A loop histidine, paired with a second histidine across a single asparagine, is the most distinctive residue of this site on the target, a bacterial DUF1637 domain-containing protein. The binder is a 94-residue minibinder. All structures here are models, and every effect on binding is a computed estimate that no experiment has tested.

Target sequence: MVGEVKNAAGLVFAKDKFNVVKKAGVKGDLITKHNHAEAYIIFTVVKGAVRVFLNDEEIHDLIPGDILYFDGDNYINVEFLEDGEFFVTLIDK

Starting binder sequence: QNKEISEEAFRKAFDKNPDKFLELVRQADEEGLLYALTKKSRKRFEELLRKVKNGNDSEEEREEFFRLLQQGLADNWDSEEGKPFREAFAKILQ

Co-folded model of the target and the binder:
């Protein structure tokens, strides 16, 4: 079998060159400031709405269908504006 | 709210009870709770964990250790899977 289908929150895929994590949260939930210096980050919203802060100053309000790229050297924190779900794909540099 | 997960909180827990804190961190790593770390970052984290346990870490390596720990737990802190770690961590800080 060459394809895998998953949708549960938590670690979705752990592969040699990338990880995929799914996050679910409720309105008001926060993800504390952190970075992933050895990765490129693709942030994909699939439900609800979230506010992403990059390096404390750059703000993106994202809704389903939005995709955000940033270099993992930069710091991110997240606020759930609605009950929501998103994927984070971490691609090894 | 992720107010209880920060590099400063980890440093404080380590200062209060280094052996208990480091064993909790080792258990979290063994159980796969640090899954937000890539393979390279996890390998580096485990190297740093050994250095911190042996007292062989530099100040910069200690800071890197706490940073990687936060990175690994950031996605998991408020989850059902992270709850046992969070509760044990809170007991260290009491």
């Amino acid at each position: 079998m060459v394809g895998e289908v998953k949708n549960a929150a938590g670690l979705v895929f752990a592969k040699d060159k990338f990880n995929v994590v799914k996050k679910a949260g409720v309105k008001g939930d926060l993800i504390t400031k952190h970075n992933h210096a050895e990765a490129y980050i693709i942030f994909t919203v699939v439900k609800g709405a979230v506010r992403v802060f990059l390096n404390d100053e750059e703000i993106h309000d994202l809704i389903p269908g939005d995709i955000l790229y940033f270099d993992g050297d930069n710091y991110i924190n997240v606020e759930f504006l609605e009950d929501g779900e998103f994927f984070v794909t971490l691609i090894d540099k | 709210q992720n107010k209880e997960i920060s590099e400063e909180a980890f440093r404080k827990a380590f200062d209060k009870n280094p052996d208990k804190f480091l064993e909790l961190v080792r258990q979290a790593d063994e159980e796969g709770l640090l899954y937000a770390l890539t393979k390279k970052s996890r390998k580096r984290f485990e190297e740093l964990l050994r250095k911190v346990k042996n007292g062989n870490d530099s100040e910069e390596e200690r800071e890197e250790f706490f940073r990687l720990l936060q990175q690994g737990l950031a996605d998991n802190w408020d989850s059902e899977e992270g709850k046992p770690f969070r509760e044990a961590f809170a007991k260290i800080l009491q």

Each design adds substitutions to the current lead and is compared with it. The first lead is the starting binder, which the model cannot place reliably on the target.

T38S, in a binder loop, ranks worse. Serine keeps the hydroxyl of threonine and drops its methyl group, but neither version docks convincingly, so there are no contacts to explain the difference.

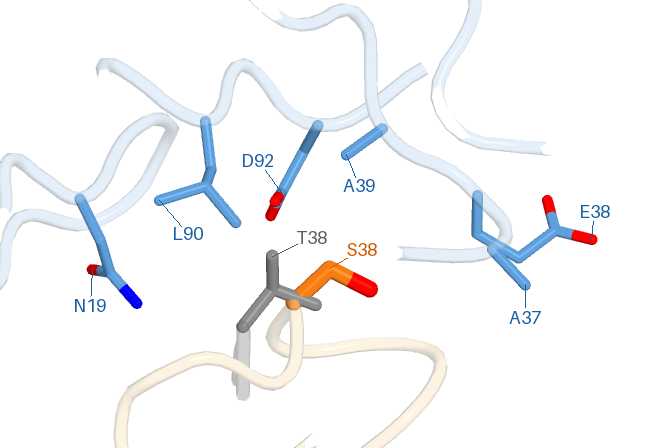
T38S near target Asn19, Glu38, Leu90 and Asp92, with the old side chain in gray, the new one in orange and target residues in blue. Dashes in these pictures mark polar contacts in a single prediction; the text follows the consensus of the predictions, so the two can differ.

I5S/Q71H/D75V is disfavored by the calculation. It makes loop position 5 polar, puts an imidazole on helix 4 and removes a charge from loop position 75. The binding mode remains uncertain, and the starting binder stays in the lead.

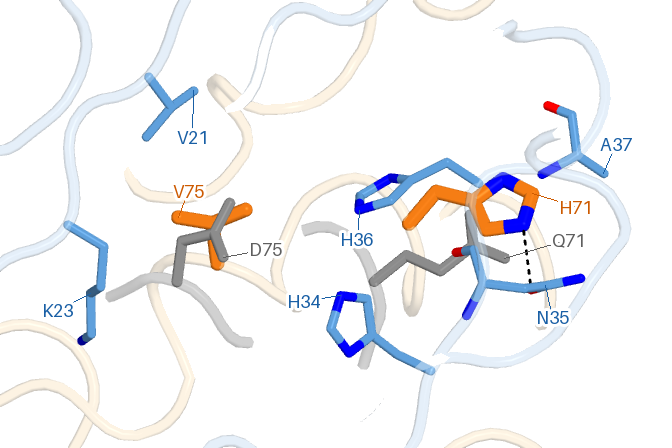
Q71H and D75V near target Val21, Lys23, His34 and His36.

I5L/A36N/Q71S ranks better and becomes the current lead. A defined interface now appears. Binder Leu5 rests against target His34, while Ser71 lies against target His36 and hydrogen-bonds to it and to Glu38. Asn36, in a binder loop, only grazes the target. A short side chain at 71 may let helix 4 approach the histidine loop, although the three substitutions cannot be separated.

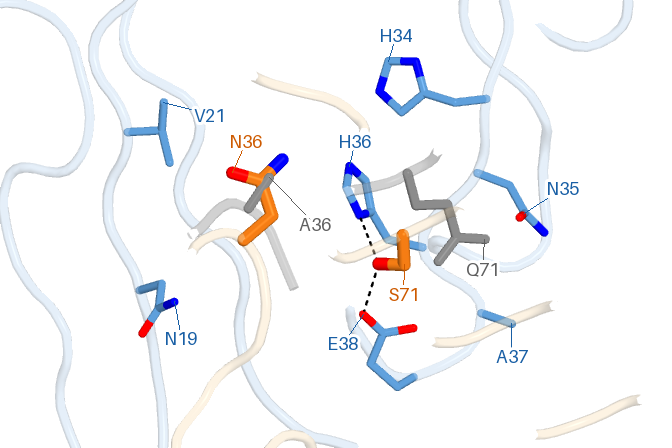
Q71S and A36N with target Asn19, Val21, His34, His36 and Glu38.

E7D/D78N is computed to be favorable and is carried forward. Both positions actually lose contact. On helix 1, Asp7 gives up the faint contact of Glu7 with target Asn35 and Tyr75. Loop residue Asp78 packed on target Ile31 and Thr32 and hydrogen-bonded to the latter, whereas Asn78 merely brushes Leu30. Elsewhere, binder Leu5, Tyr35 and Thr38 gain packing on target Thr32, Val21 and Leu90, respectively, as other contacts lapse. The benefit may come from this resettling.

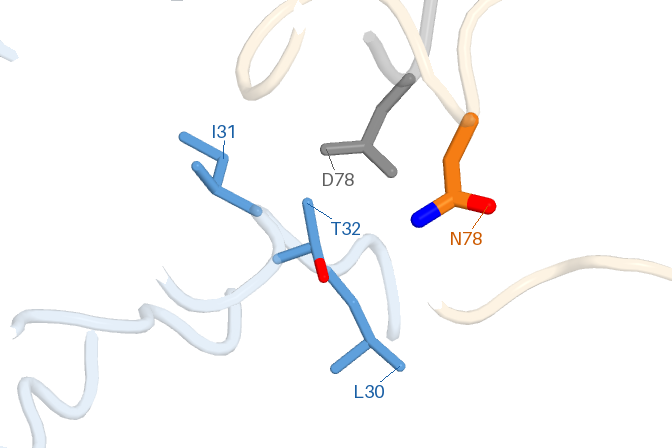
D78N beside target Leu30, Ile31 and Thr32.

K53R/S71A/D75F is predicted to be helpful, giving a new lead. Binder Asp75 offered only a backbone hydrogen bond to target Lys23. Phe75 keeps it and also packs against target Val21, Lys23, Ile31 and Phe86, a largely nonpolar strand surface that should suit a ring better than a carboxylate. Ala71 trades the serine's hydrogen bond to the target Asn35 backbone for packing on His34. Position 53, on helix 3, stays clear of the target. Phe75 is the likeliest contributor, though it is not tested alone.

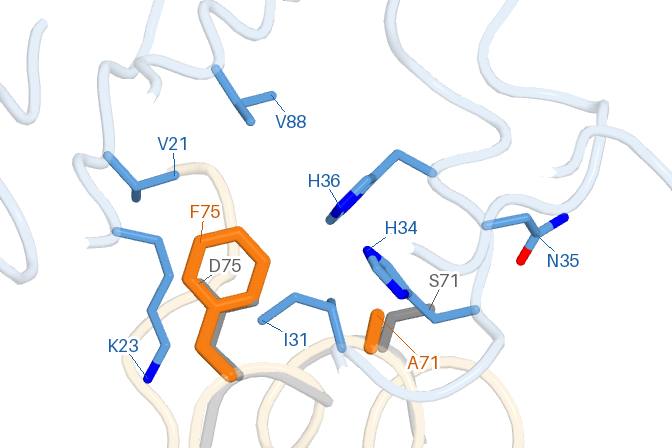
D75F and S71A with target Val21, Lys23, Ile31 and His34.

The calculation favors Y35F, which joins the lead. Either ring at this binder loop position packs on target Gly10, Leu11 and Val21. Only the hydroxyl is removed, so the gain plausibly reflects no longer holding a polar group against a nonpolar patch. It comes despite the loss of some contacts from binder Gln70 and Ala74.

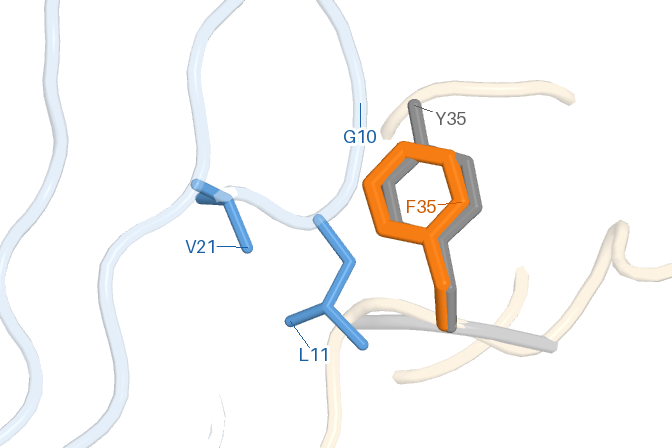
Y35F against target Gly10, Leu11 and Val21.

L5D/N36Q/T38K ranks far worse, and the model no longer finds a dependable binding mode. In the lead, binder Leu5 packs on target Thr32, Asn36 hydrogen-bonds to His34 and His36, and Thr38 packs on Asn19 and Leu90. A longer amide could misplace those bonds, and either new charge could be costly to bury.

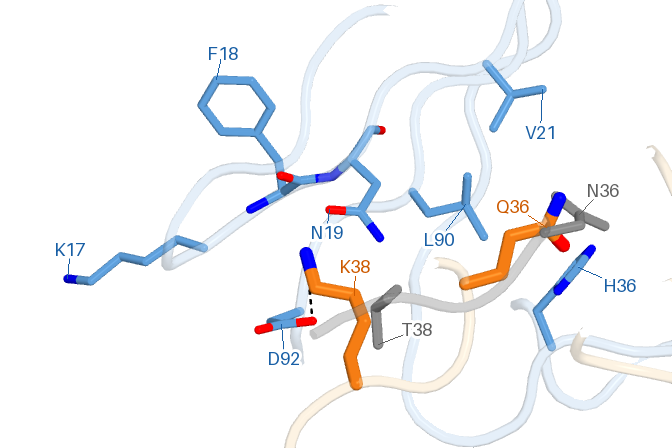
T38K and N36Q near target Asn19, Val21, His36 and Leu90.

F35N/F75L is computed to be unfavorable. Binder Asn35 only skims target Leu11 and Val21, where the ring packed firmly. Leu75 retains the backbone bond and still reaches target Val21 and Ile31, but no longer packs on Lys23 or Phe86. Smaller side chains apparently leave both patches underfilled.

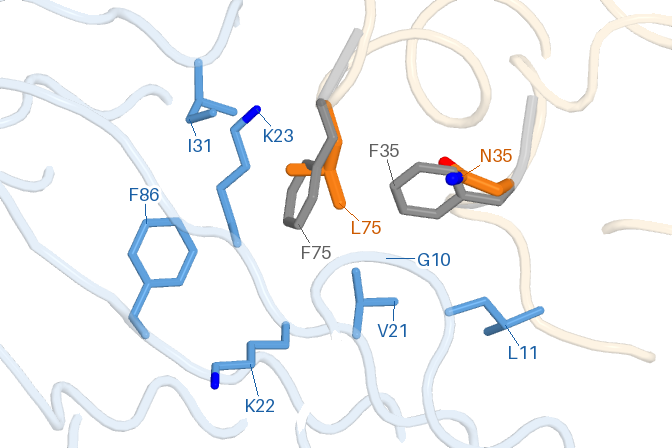
F75L and F35N with target Gly10, Leu11, Val21, Lys23, Ile31 and Phe86.

F35M/L37F also ranks worse. Binder Met35 packs on target Gly10 but misses Leu11 and Val21, suggesting that a flexible nonpolar chain is a poor substitute for a flat ring. Loop position 37 bonds to target Asn19 through its backbone with either side chain. Several contacts elsewhere shift as well, so the cause is not isolated.

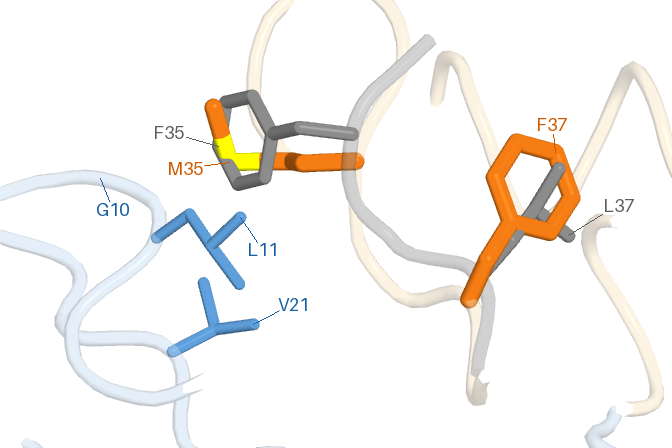
F35M and L37F with target Gly10, Leu11 and Val21.

K3Y/L5M/N36Y is predicted to be harmful. Binder Tyr3 loses the packing of Lys3 on target Leu30, while Met5 preserves the contact with Thr32. Tyr36 packs on target Val21 in place of the asparagine's hydrogen bonds to both histidines, and binder Ala71 loses its packing on His34. The weakened hold on the histidine loop is a plausible cause.

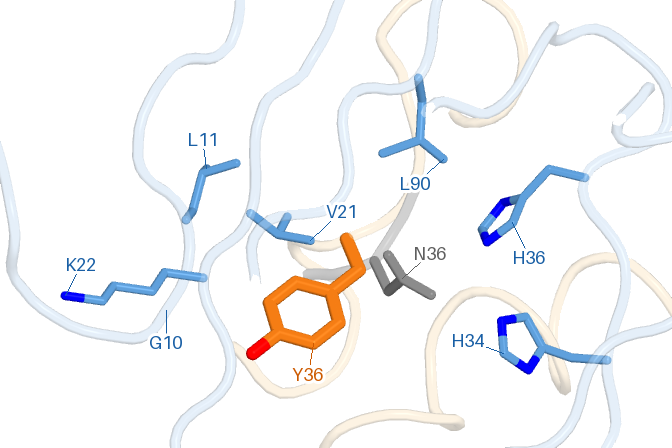
N36Y with target Val21, His34 and His36.

K39R/S41G/W77H is favored by the calculation and becomes the current lead. On helix 3, Lys39 formed a salt bridge with target Asp16. Arg39 instead lies along target Lys15, Asp16 and Asn19, hydrogen-bonding to the Lys15 backbone and, through its own backbone, to Asp92. Gly41 gives up the serine's contacts with target Glu38, and loop position 77 moves its packing from Thr32 to Leu30. Binder Thr38 and the Lys40 backbone also gain hydrogen bonds to target Asp92. This network around a carboxylate may outweigh the losses, which include the bond from binder Asn36 to target His36.

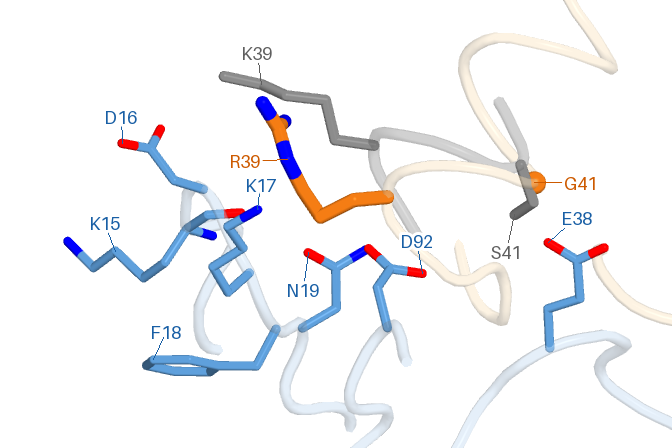
K39R and S41G with target Lys15, Asp16, Asn19, Glu38 and Asp92.

T38S, now applied to a well-docked binder, is predicted to be harmless, ranking about level with the lead. Binder Thr38 packs on target His36 and hydrogen-bonds to Asp92, whereas Ser38 packs on Leu90. The exchange seems even in this background, and threonine is kept.

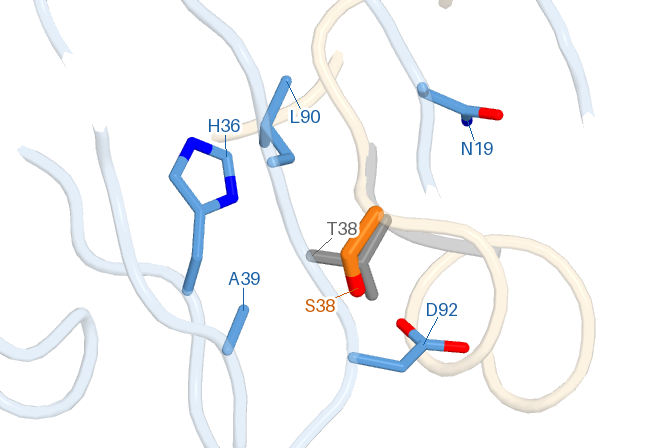
T38S with target His36, Leu90 and Asp92.

E4K/L5V/S79D ranks worse. These binder loop positions make little contact: 4 has none, Val5 loses a marginal touch on target Thr32, and Asp79 stays as peripheral to target Lys23 as serine was. Binder Thr38 and Arg39 lose hydrogen bonds to target Asp92 and the Lys15 backbone, respectively, but the local contacts do not reveal why.

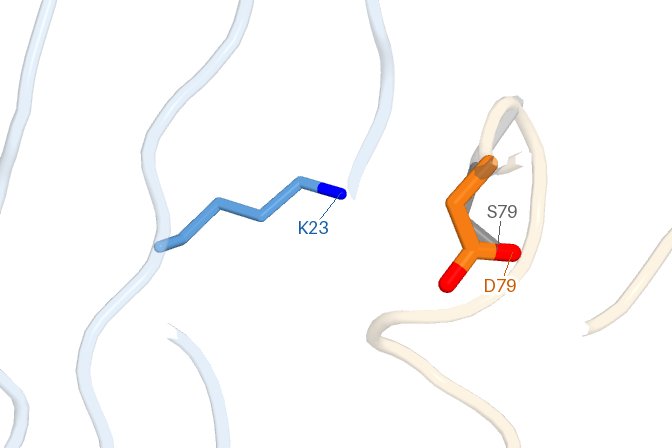
S79D near target Lys23.

A74T/F75K is strongly disfavored by the calculation and leaves the binder without a reliable placement. In the lead, Ala74 on helix 4 packs on target Thr32 and His34 and forms a backbone-to-backbone hydrogen bond with Thr32. A branched threonine may crowd this close approach. Lys75 would replace the ring with a positive charge on a nonpolar patch next to target Lys22 and Lys23. Either could account for the result.

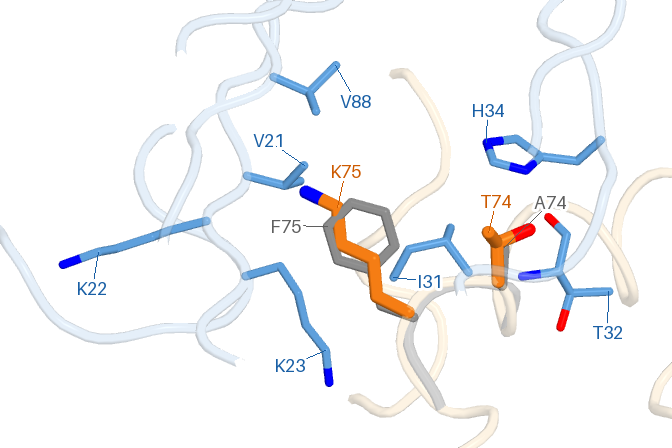
F75K and A74T, laid onto the earlier design's pose, with target Val21, Lys22, Lys23, Ile31, Thr32 and His34.

D7E is computed to be essentially neutral and is not adopted. Binder Glu7 just reaches target Tyr75, while Asp7 has no lasting contact. This indifference suggests that the earlier gain from E7D/D78N owed more to position 78.

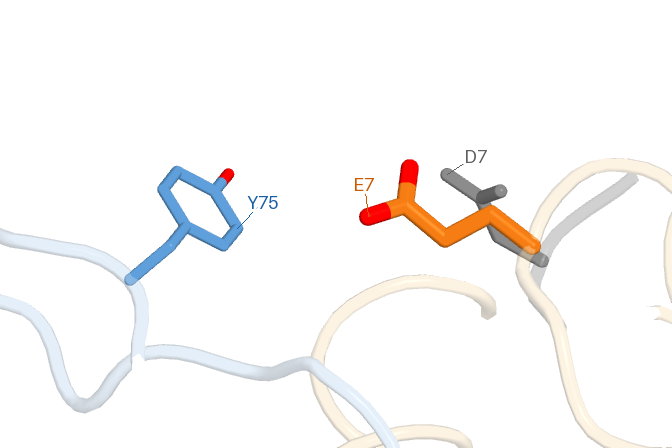
D7E near target Tyr75.

F35D is predicted to be very harmful. The ring's packing on target Gly10, Leu11 and Val21 shrinks to a glancing contact with Leu11, and nearby binder Thr38 and Arg39 lose hydrogen bonds to target Asp92 and the Lys15 backbone. This single substitution is the clearest evidence that the patch favors a hydrophobic ring over a small charged group.

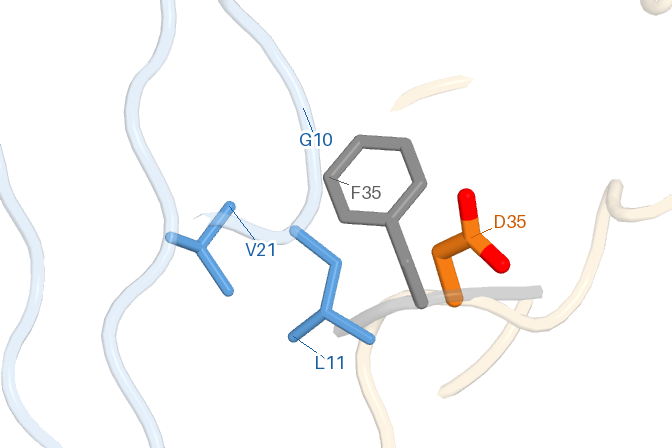
F35D with target Gly10, Leu11 and Val21.

The best design overall is the lead established by K39R/S41G/W77H. It carries I5L/E7D/Y35F/A36N/K39R/S41G/K53R/Q71A/D75F/W77H/D78N, ranks far better than the start and has a confidently predicted interface.

Final binder sequence: QNKELSDEAFRKAFDKNPDKFLELVRQADEEGLLFNLTRKGRKRFEELLRKVRNGNDSEEEREEFFRLLQAGLAFNHNSEEGKPFREAFAKILQ

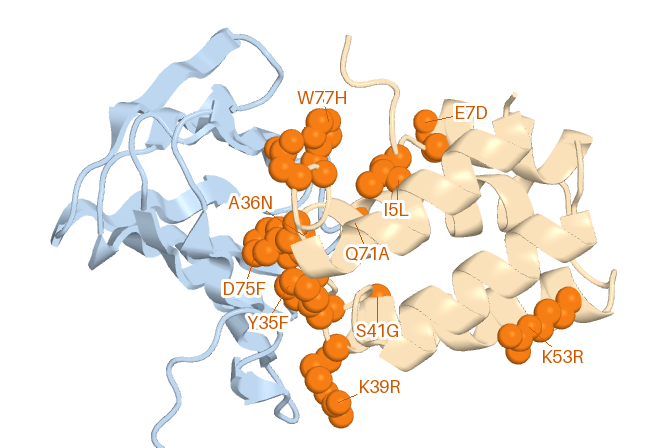
The final complex, with the target in pale blue, the binder in pale orange and side chains that differ from the start as orange spheres.

Against this target, the predictions favor phenylalanine at binder positions 35 and 75, on either side of target Val21, with the first covering Gly10 and Leu11 and the second reaching Lys23, Ile31 and Phe86. Along the histidine loop they favor compact binder residues: Asn36 to hydrogen-bond to target His34, and Ala71 and Ala74 to pack against it. Near target Asp92, threonine or serine serves at binder position 38, Arg39 extends to the target's Lys15 loop, and Lys40 forms a salt bridge with target Glu38. Backbone hydrogen bonds from binder positions 37, 39, 40, 74 and 75 appear to hold the register. The clearest thing to avoid is an acid at 35. With less certainty, because they come in combinations, the predictions also disfavor other nonaromatic residues at 35 and 75, longer side chains at 36, added bulk at 74 and charges at 5 or 38.